Tuning an antibody Fv against ferrous iron transport protein A

A binder to this site on ferrous iron transport protein A, from the Terrabacteria group, has to cover exposed leucines and valines while accommodating the arginines around them. Hydrophobic side chains gain from burial, whereas charged ones need water or a polar partner. All structures and binding effects described here are computed predictions, not measurements.

Target sequence: MNTTLDRLSPGETATVTALDVEGPQRRRLMDLGILPGTRIRADRSSPLGDPTAYLVRGSLLVLRRNHAGRIHVDRHQG

Starting Fv: VH: EVQLVESGGGLVQPGGSLRLSCAASGFTISSYIMVWVRQAPGKGLEWVAFIEHVFGDTYYADTMKGRFTISRDNSKNTLYLQMNSLRAEDTAVYYCTRVDSRKGISDVWGQGTLVTVSS VL: DIQMTQSPSSLSASVGDRVTITCSASSSVDYAYWYQQKPGKSPKPWIYRTSNLESGVPSRFSGSGSGTDFTLTISSLQPEDFATYYCQHGTTVNGTFGQGTKVEIK

Backbone model:
Amino acid sequence: MNTTLDRLSPGETATVTALDVEGPQRRRLMDLGILPGTRIRADRSSPLGDPTAYLVRGSLLVLRRNHAGRIHVDRHQG
Amino acid sequence: EVQLVESGGGLVQPGGSLRLSCAASGFTISSYIMVWVRQAPGKGLEWVAFIEHVFGDTYYADTMKGRFTISRDNSKNTLYLQMNSLRAEDTAVYYCTRVDSRKGISDVWGQGTLVTVSS
Amino acid sequence: DIQMTQSPSSLSASVGDRVTITCSASSSVDYAYWYQQKPGKSPKPWIYRTSNLESGVPSRFSGSGSGTDFTLTISSLQPEDFATYYCQHGTTVNGTFGQGTKVEIK
Repeated sequence: MNTTLDRLSPGETATVTALDVEGPQRRRLMDLGILPGTRIRADRSSPLGDPTAYLVRGSLLVLRRNHAGRIHVDRHQG
Repeated sequence: EVQLVESGGGLVQPGGSLRLSCAASGFTISSYIMVWVRQAPGKGLEWVAFIEHVFGDTYYADTMKGRFTISRDNSKNTLYLQMNSLRAEDTAVYYCTRVDSRKGISDVWGQGTLVTVSS
Repeated sequence: DIQMTQSPSSLSASVGDRVTITCSASSSVDYAYWYQQKPGKSPKPWIYRTSNLESGVPSRFSGSGSGTDFTLTISSLQPEDFATYYCQHGTTVNGTFGQGTKVEIK
């Protein structure tokens, strides 16, 4: 299921499909390993809402909802 | 050598303001999540505010409720905490800390700067 | 918010004792993080992502747990281990600290 990162539930894992982010922030995300094909997990310990912490290959990424909504993911449906 | 040095603490009356500074050396602060954590005398640790390194967004603990502003000046490699409308319960040692994103832990701490709010 | 409750709040122990400190989260978390603090000093990172020791942390320390329950264990307490230990859930971002466990000389 193609969706955006902000729509993952706590603890849910998805695979990045695209970044709708430009400029220095895009490069920063890519340096952290946020690339198409990368698995990313919403941290269970984050409060529901804004912001949410995400784990990428064990690295921490904290995003506001509007920024998370610009990272497209493929949600693993049962 | 990686180092954080806080300054700007002192005695202030309730309702007053202070600006804390945290000078970083040995690393670039814009590459890390930077956090202010405080510790009241004889009490535990409490996070206050942080600024994240991708978009530069800032976040605050509920108890600060718009009274505190975290910011950074990347050209000076310095983190700031503007504290307004200070209350007695804000009395604490304020630490500046860096988060290691790969580990998720605050790996570098300054020595702290004491803020005392008293009439 | 997720609360972290440490137990005990303080303990007295002798050199050589096995010491266990627990940290309970009010709801499930992915990881616990631990800090050591000695009087008059800033906290030091100690254990990250539940079980990984920071550089320089002696092997007598270990961390374990999952879900809501996490532990820090010292297999044979040494004089330099007398300190206050804090747990924290998730990241330092939005993560609350436990109230601390003070380890004192018996």

The prefixes H: and L: mark the binder's heavy and light chains, and unprefixed residues belong to the target. Numbering is sequential along each chain. Each candidate is made from the best design so far, called the parent, and its mutations carry forward only if it improves on that parent.

With H:I33→M and H:E52→R, the binder is predicted to hold the target far less tightly. In the parent, H:I33 of CDR-H1 rests against L60, and H:E52 of CDR-H2 grazes V62. The candidate has no reliable pose, so neither mutation can be singled out.

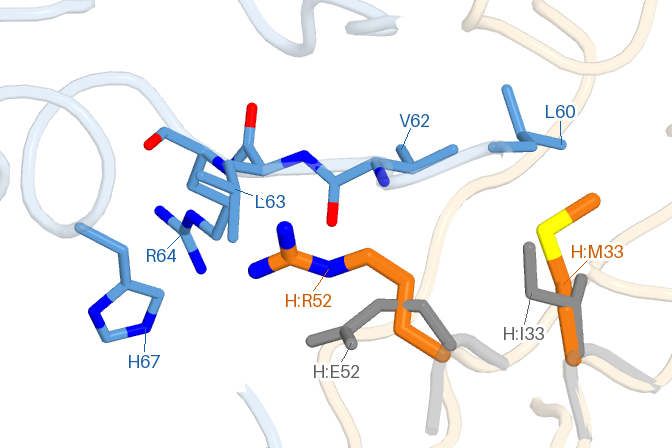
H:E52→R and H:I33→M are overlaid on the parent's pose near L60, V62 and R64, with old side chains gray, new ones orange and target residues blue. Throughout, dashed lines are the polar contacts of just the one model drawn; the discussion ignores those that don't recur across predictions.

In the presence of L:D30→N, predicted binding is diminished. This CDR-L1 aspartate forms salt bridges with R41 and R44, although it lies near the like-charged D43. Asparagine hydrogen-bonds to D43 but gives up both bridges, which probably costs more than relieving the repulsion gains.

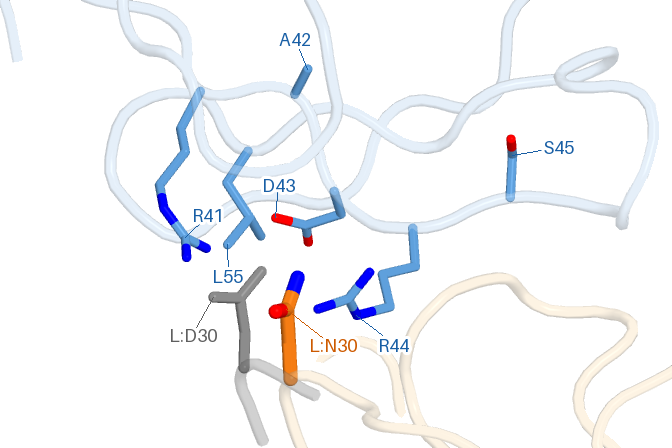
L:D30→N is shown with R41, D43 and R44.

The H:F55→D variant's modelled grip is far looser than before. The CDR-H2 phenylalanine nestles among V21, Q25, L63 and H67. No dependable pose emerges for aspartate, plausibly because a small charged group cannot replace a ring in this partly hydrophobic pocket.

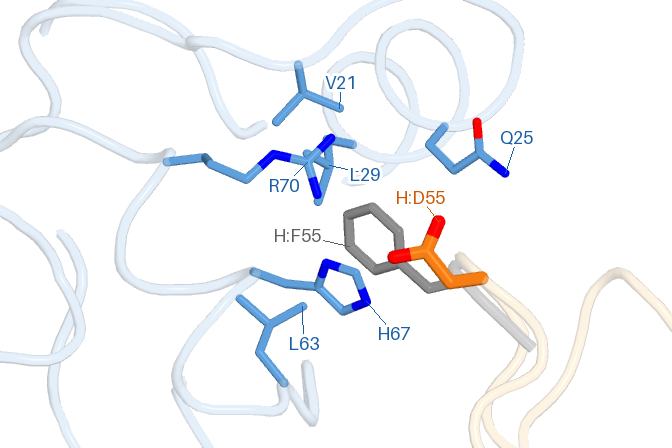
H:F55→D is overlaid on the parent's pose beside V21, Q25, L63 and H67.

The interface with H:V99→M, H:R102→D, L:Y31→W and L:G90→L is predicted to be far worse than the parent's. L:Y31 originally leans on L55, while the other three, in the CDR3 loops, only brush the target. Added bulk may crowd the interface, but there is no trustworthy pose to confirm it.

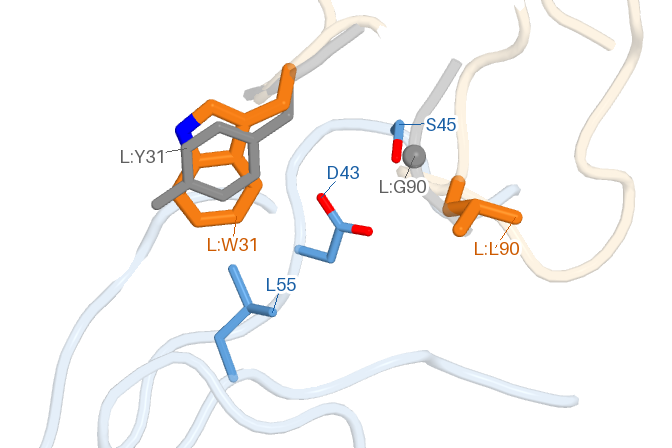
L:Y31→W and L:G90→L are overlaid on the parent's pose near D43, S45 and L55.

Versus the parent, the candidate with H:I33→S, H:F55→L, H:D57→Q and L:Y31→M is expected to bind far worse. It alters the residues meeting L60, L55 and the L63 pocket, along with the aspartate that hydrogen-bonds to H67. Its placement is uncertain, and the four effects cannot be separated.

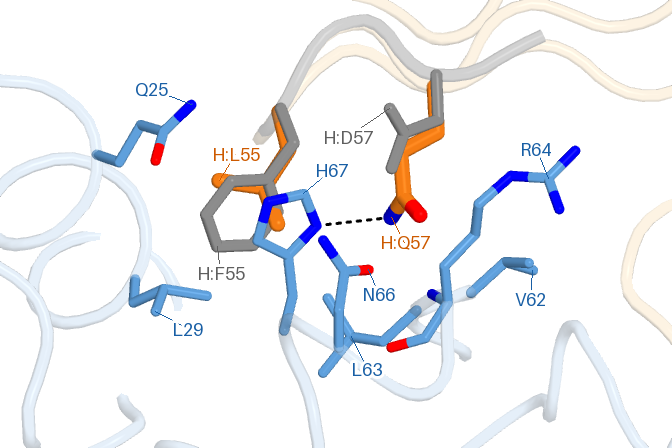
H:F55→L and H:D57→Q appear with L63, R64 and H67.

With H:I33→V, H:F50→Y, H:D57→Y and L:Y31→E, computed binding is far weaker. H:F50 lies against V62, where a new hydroxyl could be awkward, and L:Y31 meets L55, a poor partner for a charge. Without a settled pose, these explanations remain guesses.

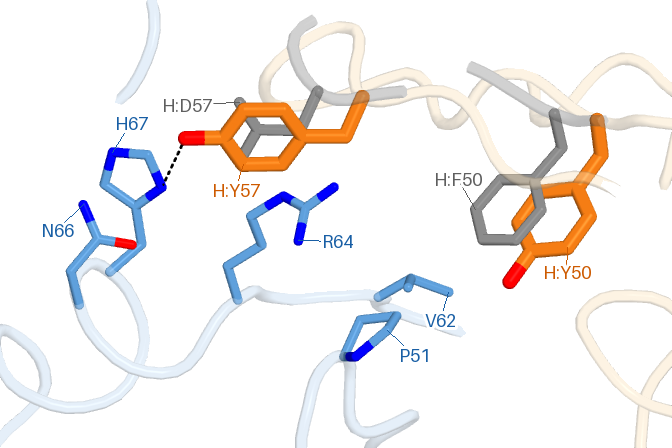
H:D57→Y and H:F50→Y appear with P51, V62, R64 and H67.

In the presence of H:D57→Q and L:D30→K, predicted binding falls sharply. Both aspartates sit beside arginines, H:D57 at R64 and L:D30 at R41 and R44. The candidate cannot be placed reliably, but removing one negative charge and reversing another probably suits this basic surface poorly.

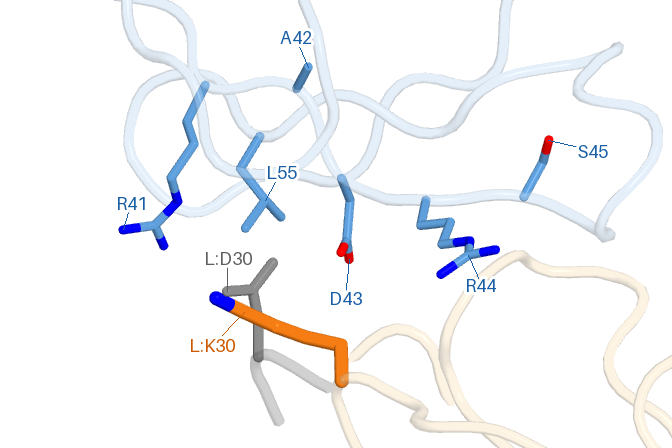
L:D30→K is shown near R41, D43 and R44.

The variant carrying H:S31→T, H:F55→I, H:Y59→K and L:V29→P has a far looser modelled grip. H:S31 has no steady partner, but the other mutations remove the pocket's ring, put lysine at a position facing R64, and constrain the loop beside S45. No clear pose shows which matters most.

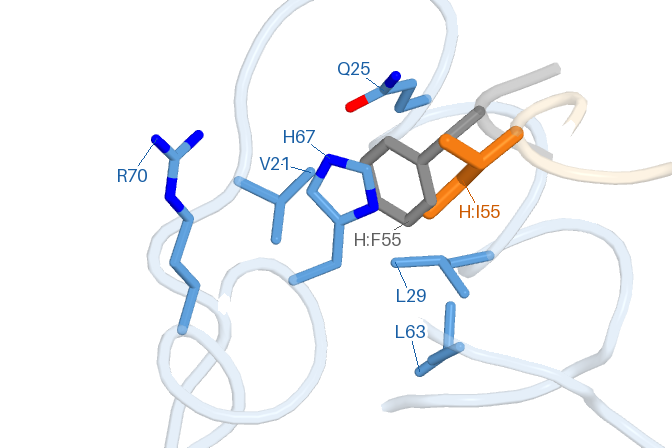
H:F55→I is shown among V21, Q25, L63 and H67.

The interface with H:S30→D and H:Y59→D is predicted to be better than the parent's. In CDR-H1, H:D30 gains a backbone hydrogen bond with R28, where serine had no stable contact. In CDR-H2, H:D59 keeps tyrosine's contact with P51 and trades a hydrogen bond to the R64 backbone for a salt bridge with that arginine. Charge pairing is a likely reason for the gain, though the credit cannot be divided. Both mutations enter the parent.

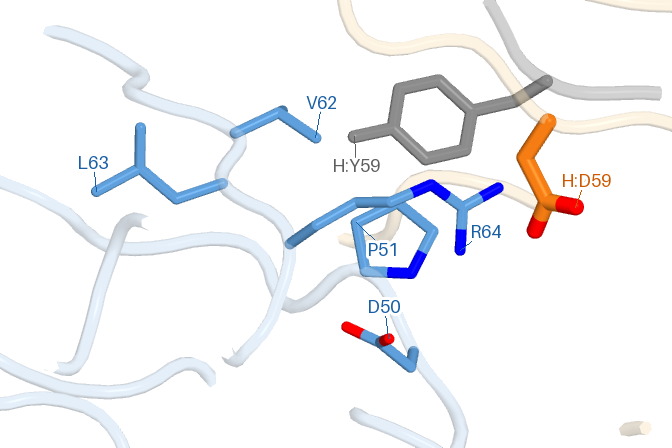
H:Y59→D appears with P51 and R64.

Versus this new parent, H:G104→D is expected to bind better. The CDR-H3 glycine makes no lasting contact, whereas aspartate forms a salt bridge with R44. Around that arginine, L:H89 gains packing and L:D30 loses some of its hold, so the benefit may include local rearrangement. The mutation is kept.

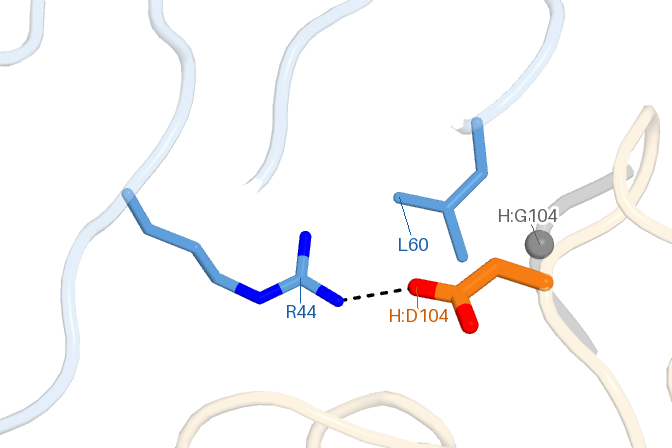
H:G104→D appears with R44 and L60.

With H:I33→M, H:H53→E, L:R49→H and L:T92→W, the binder is predicted to hold the target more tightly. In CDR-L3, threonine touches only V62, while L:W92 spreads across R44, S45, S46, P51, A53 and V62. H:E53 lies against R28, replacing histidine's backbone hydrogen bond, and H:R102 gains a hydrogen bond to the R57 backbone. In exchange, H:M33 gives up L60, L:H49 loses arginine's bond to G58, and the bridge from H:D104 to R44 disappears. The broad indole plausibly outweighs these losses, but this candidate does not isolate it. All four mutations carry forward.

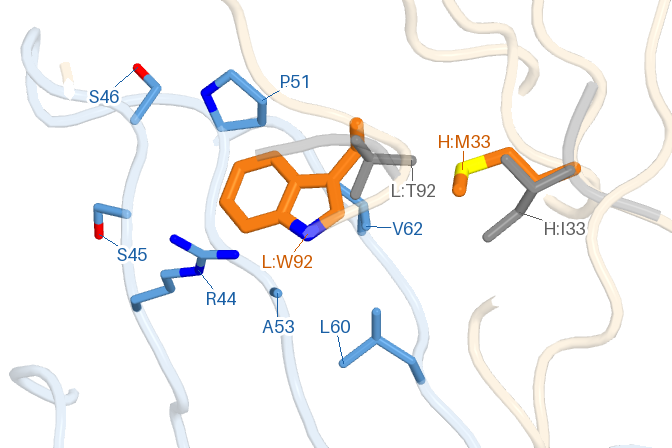
L:T92→W and H:I33→M are shown with R44, P51, A53, L60 and V62.

In the presence of H:F55→Y, computed binding is greatly diminished. The parent's ring is enclosed by V21, Q25, L29, L63 and H67. Tyrosine adds just a hydroxyl, yet no reliable pose results, suggesting that the pocket lacks the room or a polar partner for it.

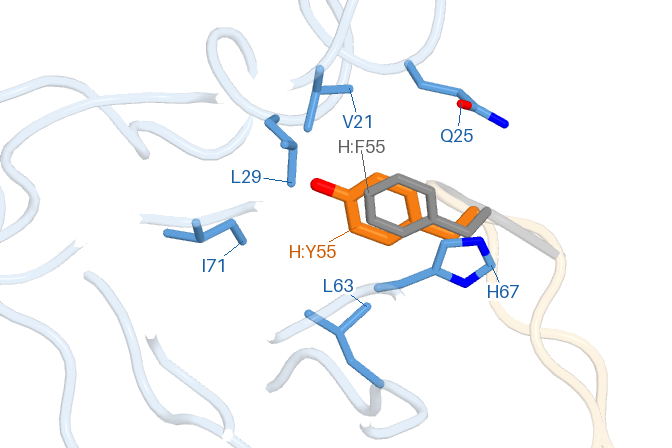
H:F55→Y is overlaid on the parent's pose among V21, L29, L63 and H67.

The variant with H:D59→E and L:H89→G has a far looser predicted grip. Glutamate preserves the P51 contact and the R64 salt bridge, but glycine in CDR-L3 loses histidine's hydrogen bonds to R44. That hints at L:H89 as the larger loss, although CDR-H2 also sheds packing against P51, R28 and L61.

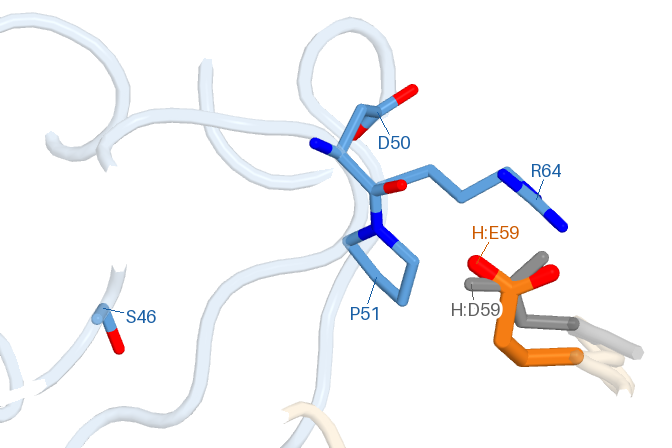
H:D59→E appears with S46, P51 and R64.

The modelled interface with L:W92→L is far worse than the parent's. Leucine only skims A53, L60 and V62, abandoning tryptophan's contacts with P51 and the stretch from R44 to S46. This single mutation isolates the position and suggests that hydrophobicity is insufficient without the indole's wide, flat face.

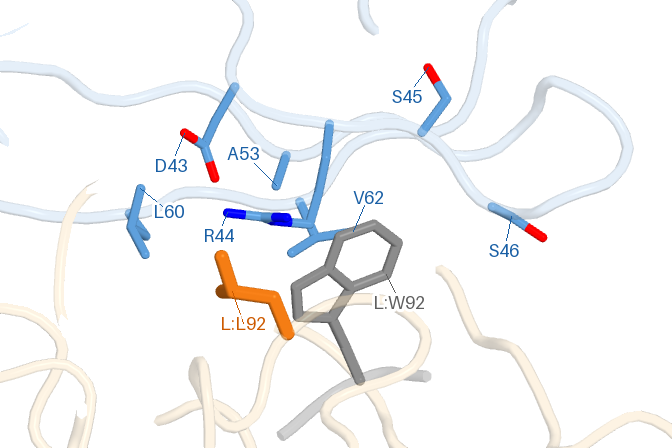
L:W92→L is shown with R44, S45, S46, A53 and V62.

Versus the parent, the candidate with H:D30→G and H:D59→E is expected to bind worse. In this parent, H:D30 holds R28 through both a salt bridge and a backbone hydrogen bond, and glycine keeps neither. Glutamate still pairs with R64 but leaves P51, so either mutation could contribute.

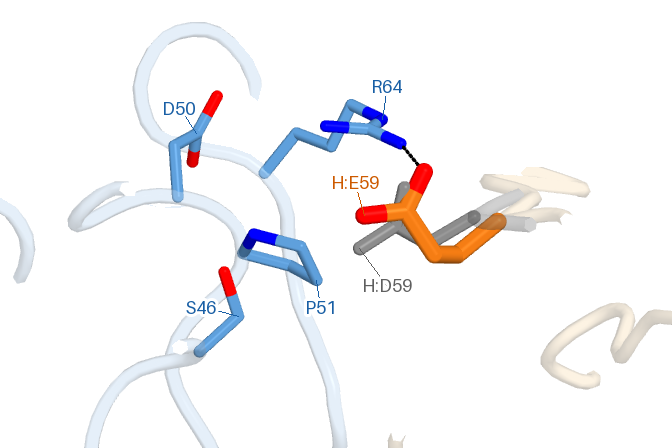
H:D59→E is shown near D50, P51 and R64.

With L:G90→P, predicted binding is far weaker. Glycine scarcely reaches R44 and proline makes no steady contact, so direct contacts explain little. Proline may distort the CDR-L3 backbone between L:H89 and L:W92.

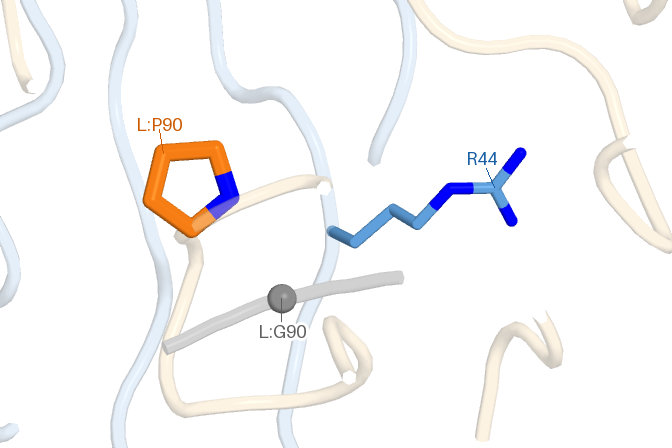
L:G90→P appears with R44.

The best design combines H:S30→D, H:I33→M, H:H53→E, H:Y59→D, H:G104→D, L:R49→H and L:T92→W. Its interface is modelled with confidence, and it is predicted to bind far better than the starting Fv.

Final sequence: VH: EVQLVESGGGLVQPGGSLRLSCAASGFTIDSYMMVWVRQAPGKGLEWVAFIEEVFGDTDYADTMKGRFTISRDNSKNTLYLQMNSLRAEDTAVYYCTRVDSRKDISDVWGQGTLVTVSS VL: DIQMTQSPSSLSASVGDRVTITCSASSSVDYAYWYQQKPGKSPKPWIYHTSNLESGVPSRFSGSGSGTDFTLTISSLQPEDFATYYCQHGTWVNGTFGQGTKVEIK

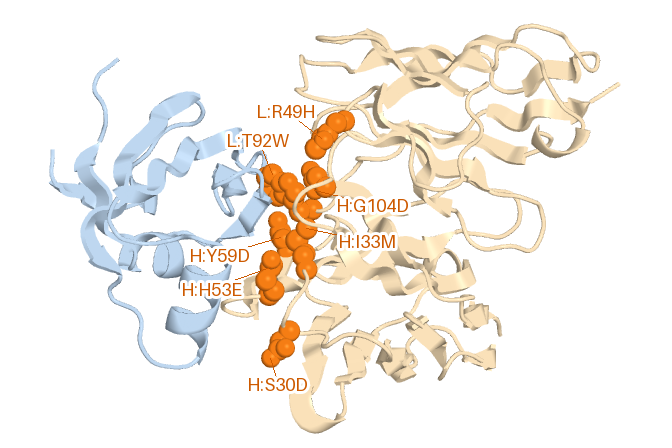
The final complex shows the target in pale blue and the binder in pale orange, with side chains that differ from the start as orange spheres.

For this target, the predictions favor two aromatic anchors: phenylalanine at H:55, in the pocket lined by V21, L29 and L63, and tryptophan at L:92, spanning R44, P51 and V62. Around them, they favor acidic side chains near the target's arginines, with H:D30 and H:E53 at R28, and H:D57 and H:D59 at R64, although these are tested only in combinations. Single mutations support aspartate at L:30 and H:104, even though their salt bridges do not persist in the final model. In CDR-L3, histidine at L:89 supplies hydrogen bonds to R44, and glycine at L:90 seems worth preserving. The predictions argue against shrinking either anchor, adding polarity at H:55, placing positive charge opposite the arginines, and introducing proline at L:90.